# Minibinder notebook: diacylglycerol kinase from Bacillales

## Target and site

The target is a protein listed as diacylglycerol kinase from Bacillales; the chain used here may be only one domain of it.

Target sequence: MKPVILFIAASLDGYIADEKGNIDWLTKAEGKGDNGYDEMYRRVDTVIMGRKTYEHVLLLMEFFPYSGKDCYVFSTSRTGSDRHVSFVQGDVAEWIQNKQQESGSGIWIVGGTDIIAPLLEAEMIDEYIITFTPDLLGHGTPLFKPRAGQPKRLYLHEVKALGELAQLHYKRSDGLERH

The binder is a 77-residue minibinder, and the first baseline is the starting design.

Starting design: MSEEKKKALIKLTKEIQRELRKRGYKVFSTDQPEETVKEIIRASKYSKYLTEDEIRFLARAFRNPGLFHIWMQALLN

Predicted structure:
Amino acid sequence: MKPVILFIAASLDGYIADEKGNIDWLTKAEGKGDNGYDEMYRRVDTVIMGRKTYEHVLLLMEFFPYSGKDCYVFSTSRTGSDRHVSFVQGDVAEWIQNKQQESGSGIWIVGGTDIIAPLLEAEMIDEYIITFTPDLLGHGTPLFKPRAGQPKRLYLHEVKALGELAQLHYKRSDGLERH
Amino acid sequence: MSEEKKKALIKLTKEIQRELRKRGYKVFSTDQPEETVKEIIRASKYSKYLTEDEIRFLARAFRNPGLFHIWMQALLN
């Protein structure tokens, strides 16, 4: 079964963006090498993102960065495919549950919150690789929104110090029955 | 950040990628010189939107795809 991987960065207090677009907090973040990106990227054959995230990737990247992977964009308005991605409608958790049954390597959830939030609620994220910057923002777009229900337990796999950044790798299962 | 600065940073990010390619570098290779990216930024008409600390960070991000990904998320939300 393909692992579903969240690989993302946040402030220490759990924000993935400043609502005002302030990047001052990033100027002091110093990582190490590529902060584990290549290692994660080699573990996936599938890349998933929301429509807004796809538009942002196209806006910033001169060249599509994920052309070596099977790429899917969740959109309520787009169908078919373009030269980079296939467009998908419907319940993202249900789609990923079916995709996860295919043979191959992992599924990387790029974002945004409209993809992450329903997958978290459905317990469809198998691995959490989160790089924390040394910042307390106090506000912004939360990585994990407040939610009702029972606490969810994860299992620590690895901790890395990456310069001034801390990377935590948690898994949904303790790994005894899966790869 | 102002909308004007955001638009400028987006254009600068693409300009850096094009200039690195012209000079024979892969955009996110750790073997490209950090000073090369700084020179490209300082020669750009968009450099006026950046402090020296921001120039240094952006130059590191082009050697470090993980930092670039963090920057992209912060800039574009």

The site mixes greasy and polar ground. Target helix residues Trp25, Leu26, Val57, Leu58, Leu59 and Leu60 offer hydrophobic surface, as do Phe7, Ile8, Ala9 and Trp108 on strands. Around them lie loops with charged residues such as Lys28, Glu30 and Glu62, and exposed backbone. The binder meets this surface mainly with helices 1, 3 and 4.

Structures and binding outcomes alike are computed here; nothing is measured. Each mutant is built on the baseline of the moment and compared with it.

## 1. Glu54→Lys

This mutant changes one residue on binder helix 3. Predicted binding is unchanged, and the baseline stays as it is. In the baseline, Glu54 touches the target's Thr27 and sits near Asp24, a like charge. Lys54 instead forms a salt bridge with Asp24 and rests against Ile23. The charge match looks better on paper, but the contact with Thr27 is gone, which may offset it.

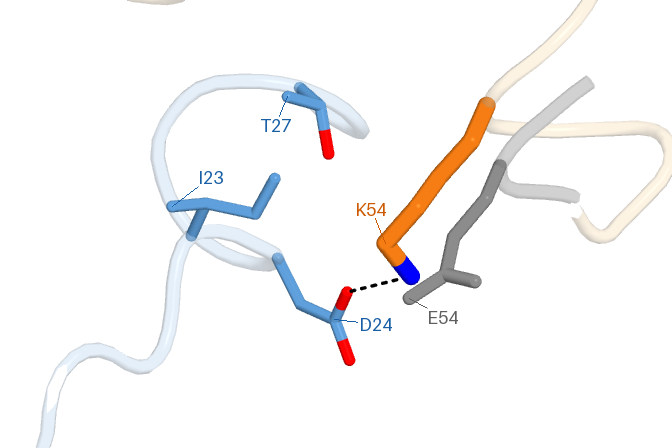
Close-up of Glu54→Lys with the target's Ile23, Asp24 and Thr27; the old side chain is gray, the new one orange and the target's residues blue. The close-ups each come from a single predicted structure, whose polar contacts are dashed; the text goes by what most predictions agree on, which may be fewer bonds.

## 2. Lys14→Glu/Phe57→Met

The mutations fall on binder helices 1 and 3. Predicted binding is reduced, so the baseline is kept. Lys14 lies along the target's Leu60 and Glu62; Glu14 holds no steady contact. Phe57 covers Leu26 and Thr27, while Met57 keeps only Thr27. Elsewhere, binder Arg21 gains a salt bridge with Glu62 and Phe68 reaches Leu60. Placing a negative charge near Glu62 is a likely handicap, but the pair cannot be separated.

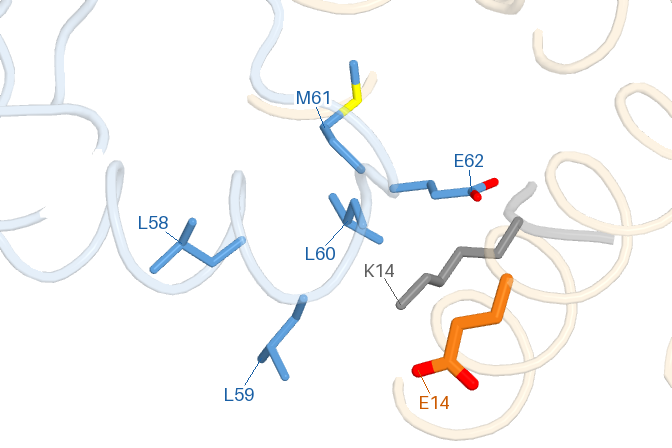
Close-up of Lys14→Glu with the target's Leu58, Leu59, Leu60, Met61 and Glu62.

## 3. Gln17→Arg/Asn77→Asp

One mutation is on binder helix 1, the other at the C-terminal end. Predicted binding is strongly reduced, and the baseline remains. Gln17 starts with side-chain hydrogen bonds to the backbone of the target's Leu60 and Glu62, and lies against Met61 and Glu62. Asn77 only skims Ala17 and His56. In the mutant, the prediction does not settle on a dependable placement, so there are no new contacts to interpret, and the cause stays open.

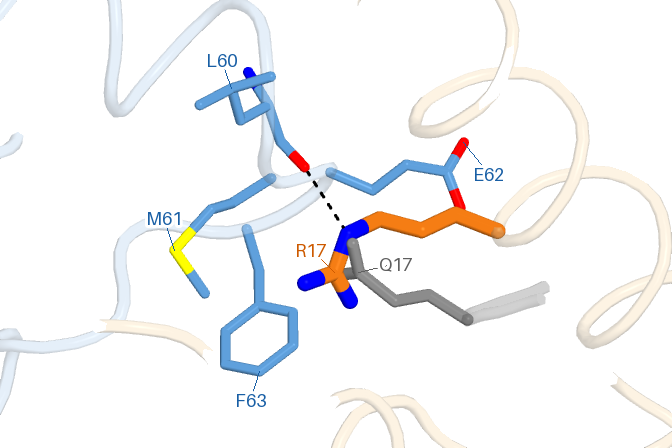
Close-up of Gln17→Arg with the target's Leu60, Met61, Glu62 and Phe63.

## 4. Pro65→Gln

This mutation sits at the start of binder helix 4. It leaves predicted binding unchanged, and the baseline carries on. The binder's Pro65 rests against the target's Tyr37. Gln65 keeps that contact and adds side-chain hydrogen bonds, to Tyr37 and to the backbone of the target's own Pro65. The contacts alone do not explain why these additions bring no predicted gain.

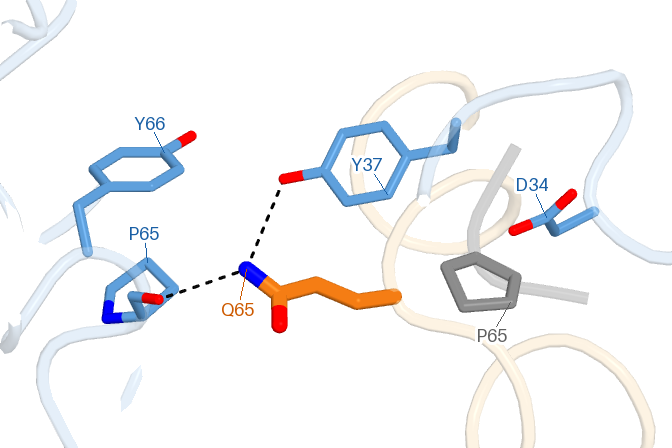
Close-up of the binder's Pro65→Gln with the target's Asp34, Tyr37, Pro65 and Tyr66.

## 5. Leu76→Phe

Near the end of binder helix 4, leucine gives way to phenylalanine. Predicted binding is improved, and this mutant becomes the new baseline. Leu76 touches the target's His56 and Leu60; Phe76 keeps them and adds Leu59. Nearby, Gln73 gains a side-chain hydrogen bond to the backbone of Ile16, and Ala74 meets Ile23. The larger aromatic ring probably covers more of this hydrophobic patch.

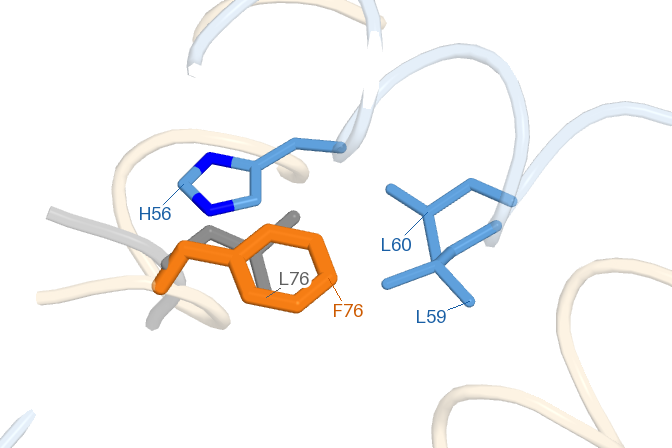
Close-up of Leu76→Phe with the target's His56, Leu59 and Leu60.

## 6. Met1→Leu/Gln17→Arg

These mutations are at the binder's N-terminus and on helix 1. Predicted binding is reduced, and the Phe76 baseline holds. Met1 shares a backbone-to-backbone hydrogen bond with the target's Gly21 and touches Ile23; Leu1 only touches Gly21. Arg17 keeps a hydrogen bond to the backbone of Leu60 but loses the one to Glu62. The whole binder also moves: Arg18 gives up its salt bridge with Glu62, while Arg21 gains one. Losing anchors at both changed positions may contribute, with no way to divide the blame.

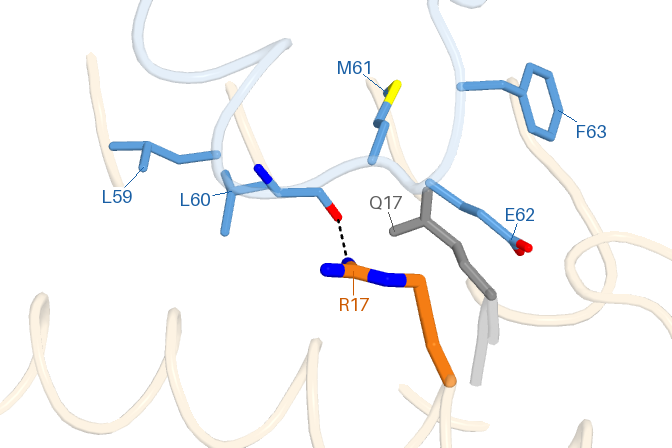
Close-up of Gln17→Arg with the target's Leu59, Leu60, Met61, Glu62 and Phe63.

## 7. Met1→Gln/Gln73→Val

The N-terminus changes again, this time together with helix 4. Predicted binding is reduced, so the baseline does not move. Gln1 loses Met1's contacts with Gly21 and Ile23. In the baseline, Gln73 makes side-chain hydrogen bonds to the backbone of the target's Ala9 and Ile16 and lies against Leu26; Val73 holds nothing steadily. Valine's side chain cannot form hydrogen bonds, which plausibly hurts, though Met1 changes too.

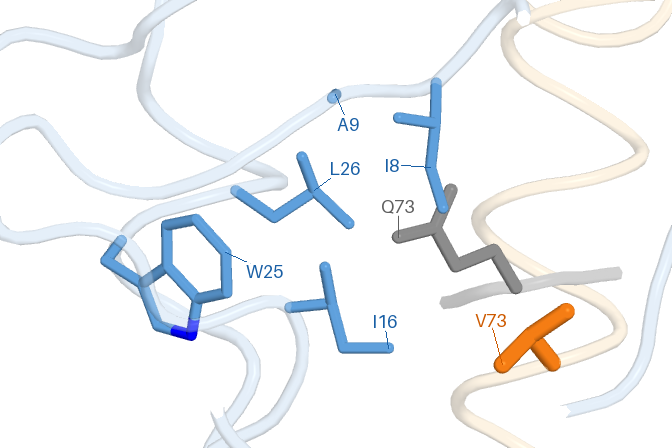
Close-up of Gln73→Val with the target's Ile8, Ala9, Ile16, Trp25 and Leu26.

## 8. Phe68→Tyr

This mutation adds a hydroxyl group to an aromatic residue on binder helix 4. Predicted binding is reduced, and the baseline is retained. Phe68 lies against the target's Leu60. Tyr68 forms a side-chain hydrogen bond to the backbone of Leu60 and touches Met61, while Ala74 loses Ile23. The added polarity may cost more in this greasy spot than the hydrogen bond returns.

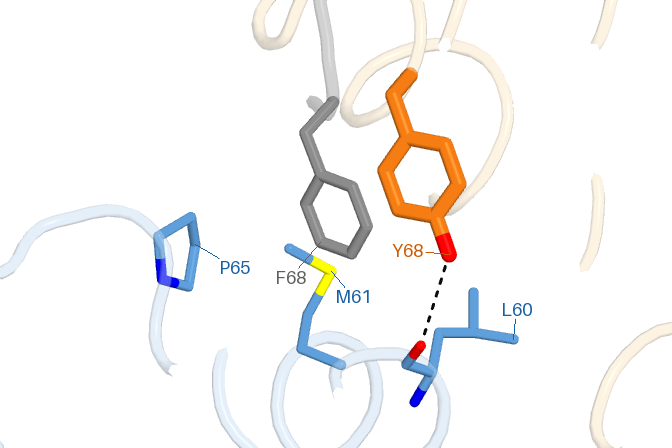
Close-up of Phe68→Tyr with the target's Leu60, Met61 and Pro65.

## 9. Phe68→Met

The same position now takes a flexible hydrophobic side chain. Predicted binding is unchanged, and Phe68 stays in the baseline. Met68 exchanges the contact with the target's Leu60 for one with Met61. One hydrophobic neighbor replaces another, which is probably why little is gained or lost.

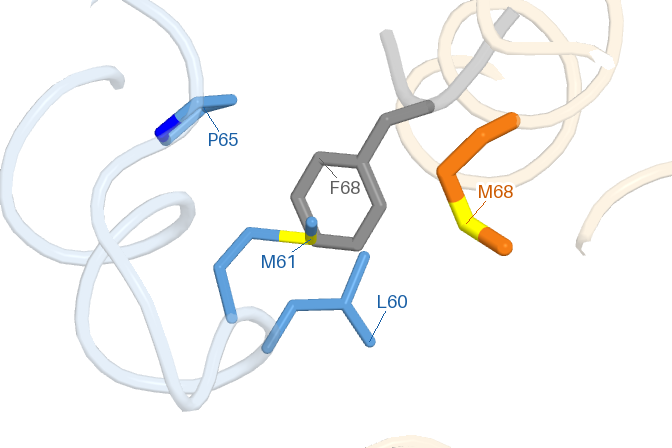
Close-up of Phe68→Met with the target's Leu60, Met61 and Pro65.

## 10. Asp53→Glu/Met72→Ile

The mutations are on binder helices 3 and 4. The mutant shows reduced predicted binding, and the baseline continues. Asp53 lies only at the fringe of the target's Thr27 and Lys28, whereas Glu53 rests against Lys28. Met72 spans Val57 and Leu60; Ile72 keeps only Leu60. One contact firms up and another disappears, and these changes do not show which mutation is responsible.

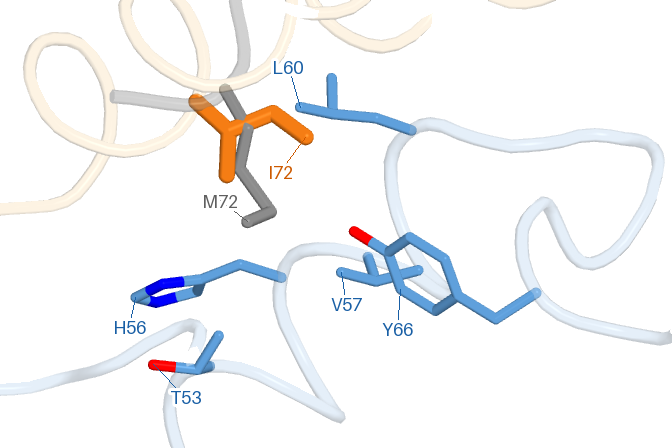
Close-up of Met72→Ile with the target's Thr53, His56, Val57, Leu60 and Tyr66.

## 11. Gln17→Leu/Arg21→Lys

Both mutations are on binder helix 1. Predicted binding is reduced, leaving the baseline in place. Leu17 touches the target's Met61 but loses Gln17's hydrogen bonds to the backbone of Leu60 and Glu62. Arg21 lies against Phe63, while Lys21 comes only loosely near Glu62. Lys14 gains a side-chain hydrogen bond to the backbone of Leu59. Leucine cannot replace glutamine's hydrogen bonds, a likely part of the loss, but Arg21 may matter too.

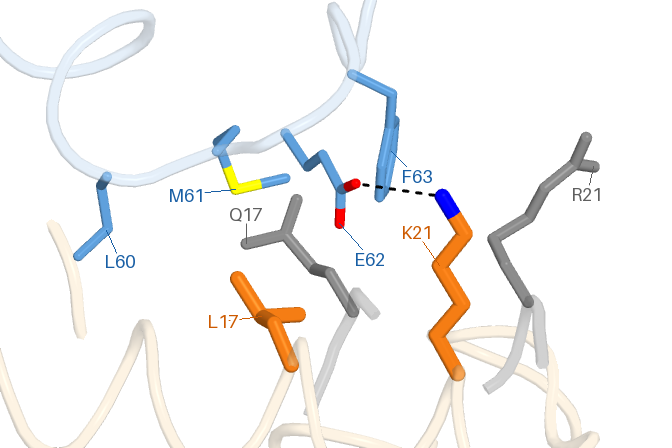
Close-up of Gln17→Leu/Arg21→Lys with the target's Leu60, Met61, Glu62 and Phe63.

## 12. His69→Arg/Phe76→Leu

Both mutations are on binder helix 4, and the second restores the starting residue. Predicted binding is unchanged; the baseline keeps His69 and Phe76. His69 touches the target's Trp108. Arg69 leaves it for Val110, which it touches while also forming a side-chain hydrogen bond to its backbone. Leu76 still reaches His56, Leu59 and Leu60. Any separate effects could be canceling out, and the contacts cannot tell.

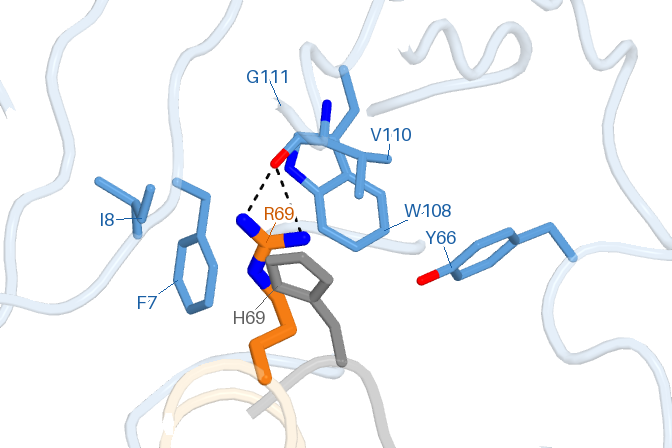
Close-up of His69→Arg with the target's Phe7, Ile8, Tyr66, Trp108, Val110 and Gly111.

## 13. His69→Phe/Met72→Gln

Two positions on binder helix 4 change together. Predicted binding is strongly improved, and the mutant becomes the new baseline. Phe69 keeps His69's contact with the target's Trp108 and adds Phe7 and Val110. Gln72 stays on Leu60 but gives up Val57. Farther away, Lys14 gains a side-chain hydrogen bond to the backbone of Leu58, and Thr30 meets Asp34; Ala74 loses Ile23, and Leu75 loses Leu60. A hydrophobic ring among Phe7, Trp108 and Val110 is a plausible source of the gain, although Gln72 arrives with it.

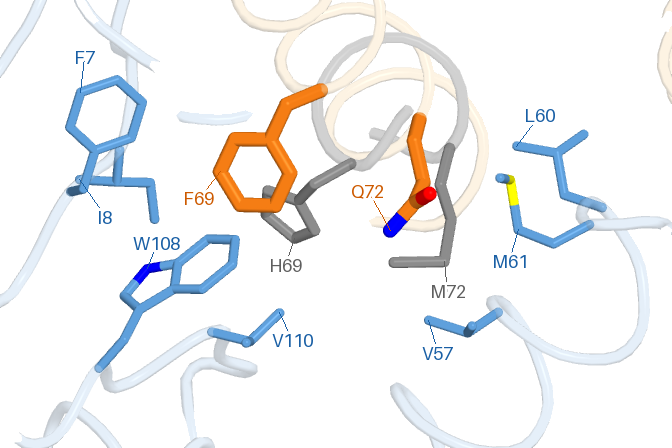
Close-up of His69→Phe/Met72→Gln with the target's Phe7, Ile8, Val57, Leu60, Met61, Trp108 and Val110.

## 14. Thr13→Ser

This small mutation is on binder helix 1. Predicted binding is reduced, and the baseline with Phe69, Gln72 and Phe76 stands. Thr13 lies against the target's Leu60. Ser13 does too, and adds a side-chain hydrogen bond to the backbone of Leu60. Elsewhere, Asp53 loses its salt bridge with Lys28 and Asn64 its hydrogen bond to Asn35. Serine lacks threonine's methyl group, so it may cover Leu60 less well.

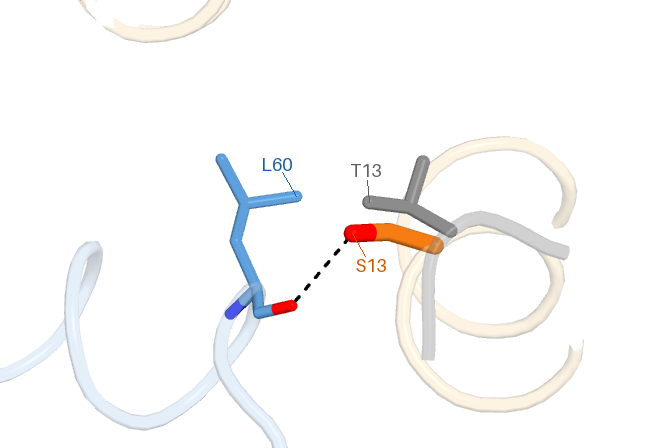
Close-up of Thr13→Ser with the target's Leu60.

## 15. Phe69→Arg

Arginine now replaces phenylalanine on binder helix 4, with nothing else altered. Predicted binding is strongly reduced, and Phe69 remains in the baseline. Arg69 still touches the target's Trp108 and forms a side-chain hydrogen bond to the backbone of Val110, but it loses Phe7. Lys14's hydrogen bond to Leu58 and Asp53's salt bridge with Lys28 also vanish. A charged side chain probably suits this hydrophobic pocket poorly, even with a hydrogen bond.

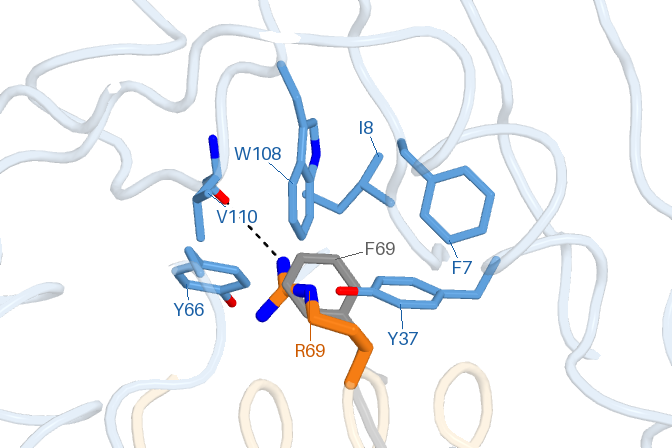
Close-up of Phe69→Arg with the target's Phe7, Ile8, Tyr37, Tyr66, Trp108 and Val110.

## 16. Asp53→Ser/Phe76→Met

The mutations are on binder helices 3 and 4. Predicted binding is reduced, and the baseline is unaltered. Ser53 still touches the target's Lys28 but loses Asp53's salt bridge with it. Met76 keeps His56, adds Thr53 and a hydrogen bond from its own backbone to His56, and lets go of Leu60. Phe57 also loses Leu26. Serine has no charge to pair with Lys28, which may contribute, but Met76 could matter as much.

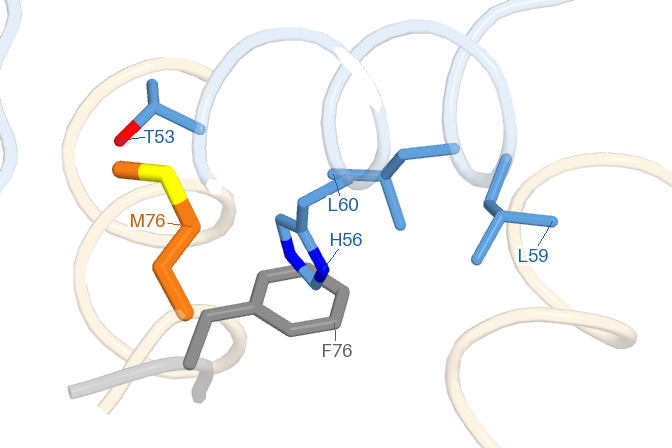
Close-up of Phe76→Met with the target's Thr53, His56, Leu59 and Leu60.

## Final design

The best design is the mutant from entry 13. It differs from the start by His69→Phe/Met72→Gln/Leu76→Phe, and its predicted binding is strongly improved over the starting design.

Final design: MSEEKKKALIKLTKEIQRELRKRGYKVFSTDQPEETVKEIIRASKYSKYLTEDEIRFLARAFRNPGLFFIWQQALFN

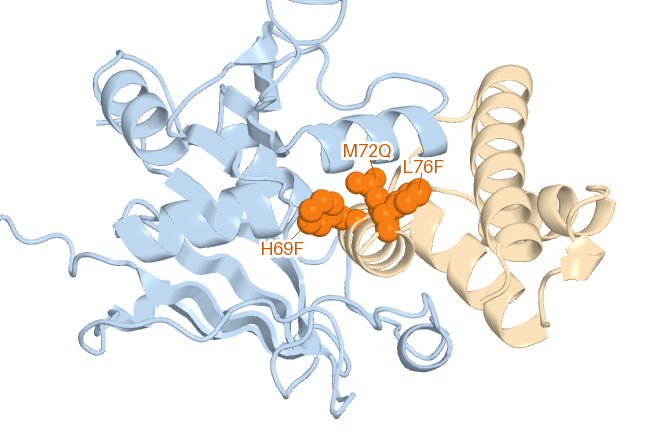
The whole final complex, with the target pale blue, the binder pale orange and the side chains that differ from the start shown as orange spheres.

## What this target wants from a binder

The predictions favor a binder whose helix 4 presents hydrophobic, often aromatic side chains. Position 69 is the clearest case: phenylalanine suits the pocket of Phe7, Trp108 and Val110, and arginine alone in its place costs a great deal. The gain over histidine is less cleanly assigned, because Met72→Gln comes with it. At position 76, phenylalanine beats leucine when tested alone; methionine appears only in a weaker pair. Position 68 accepts phenylalanine or methionine, but not tyrosine's extra polarity.

Helix 1 needs a more specific match. Gln17 can hydrogen-bond to the backbone of Leu60 and Glu62, and every mutant that replaces it is predicted to be weaker, though always with a second mutation present. Thr13 is favored over serine against Leu60. Lys14 and Arg21 are sensible to keep near Glu62 and Phe63, with the same doubt about paired mutations.

Other positions carry softer advice. Met1, Asp53, Phe57 and Gln73 are best left alone, since their replacements occur only in weaker pairs. Gln72 is acceptable beside Phe69, but its own effect is unknown. Positions 54 and 65 tolerate the changes tried and offer room for variation.

What to avoid, on these predictions, is charge in the Phe7, Trp108 and Val110 pocket, and the assumption that one more hydrogen bond must help: Tyr68, Ser13 and Arg69 each form one and still fall behind the phenylalanine or threonine they replace.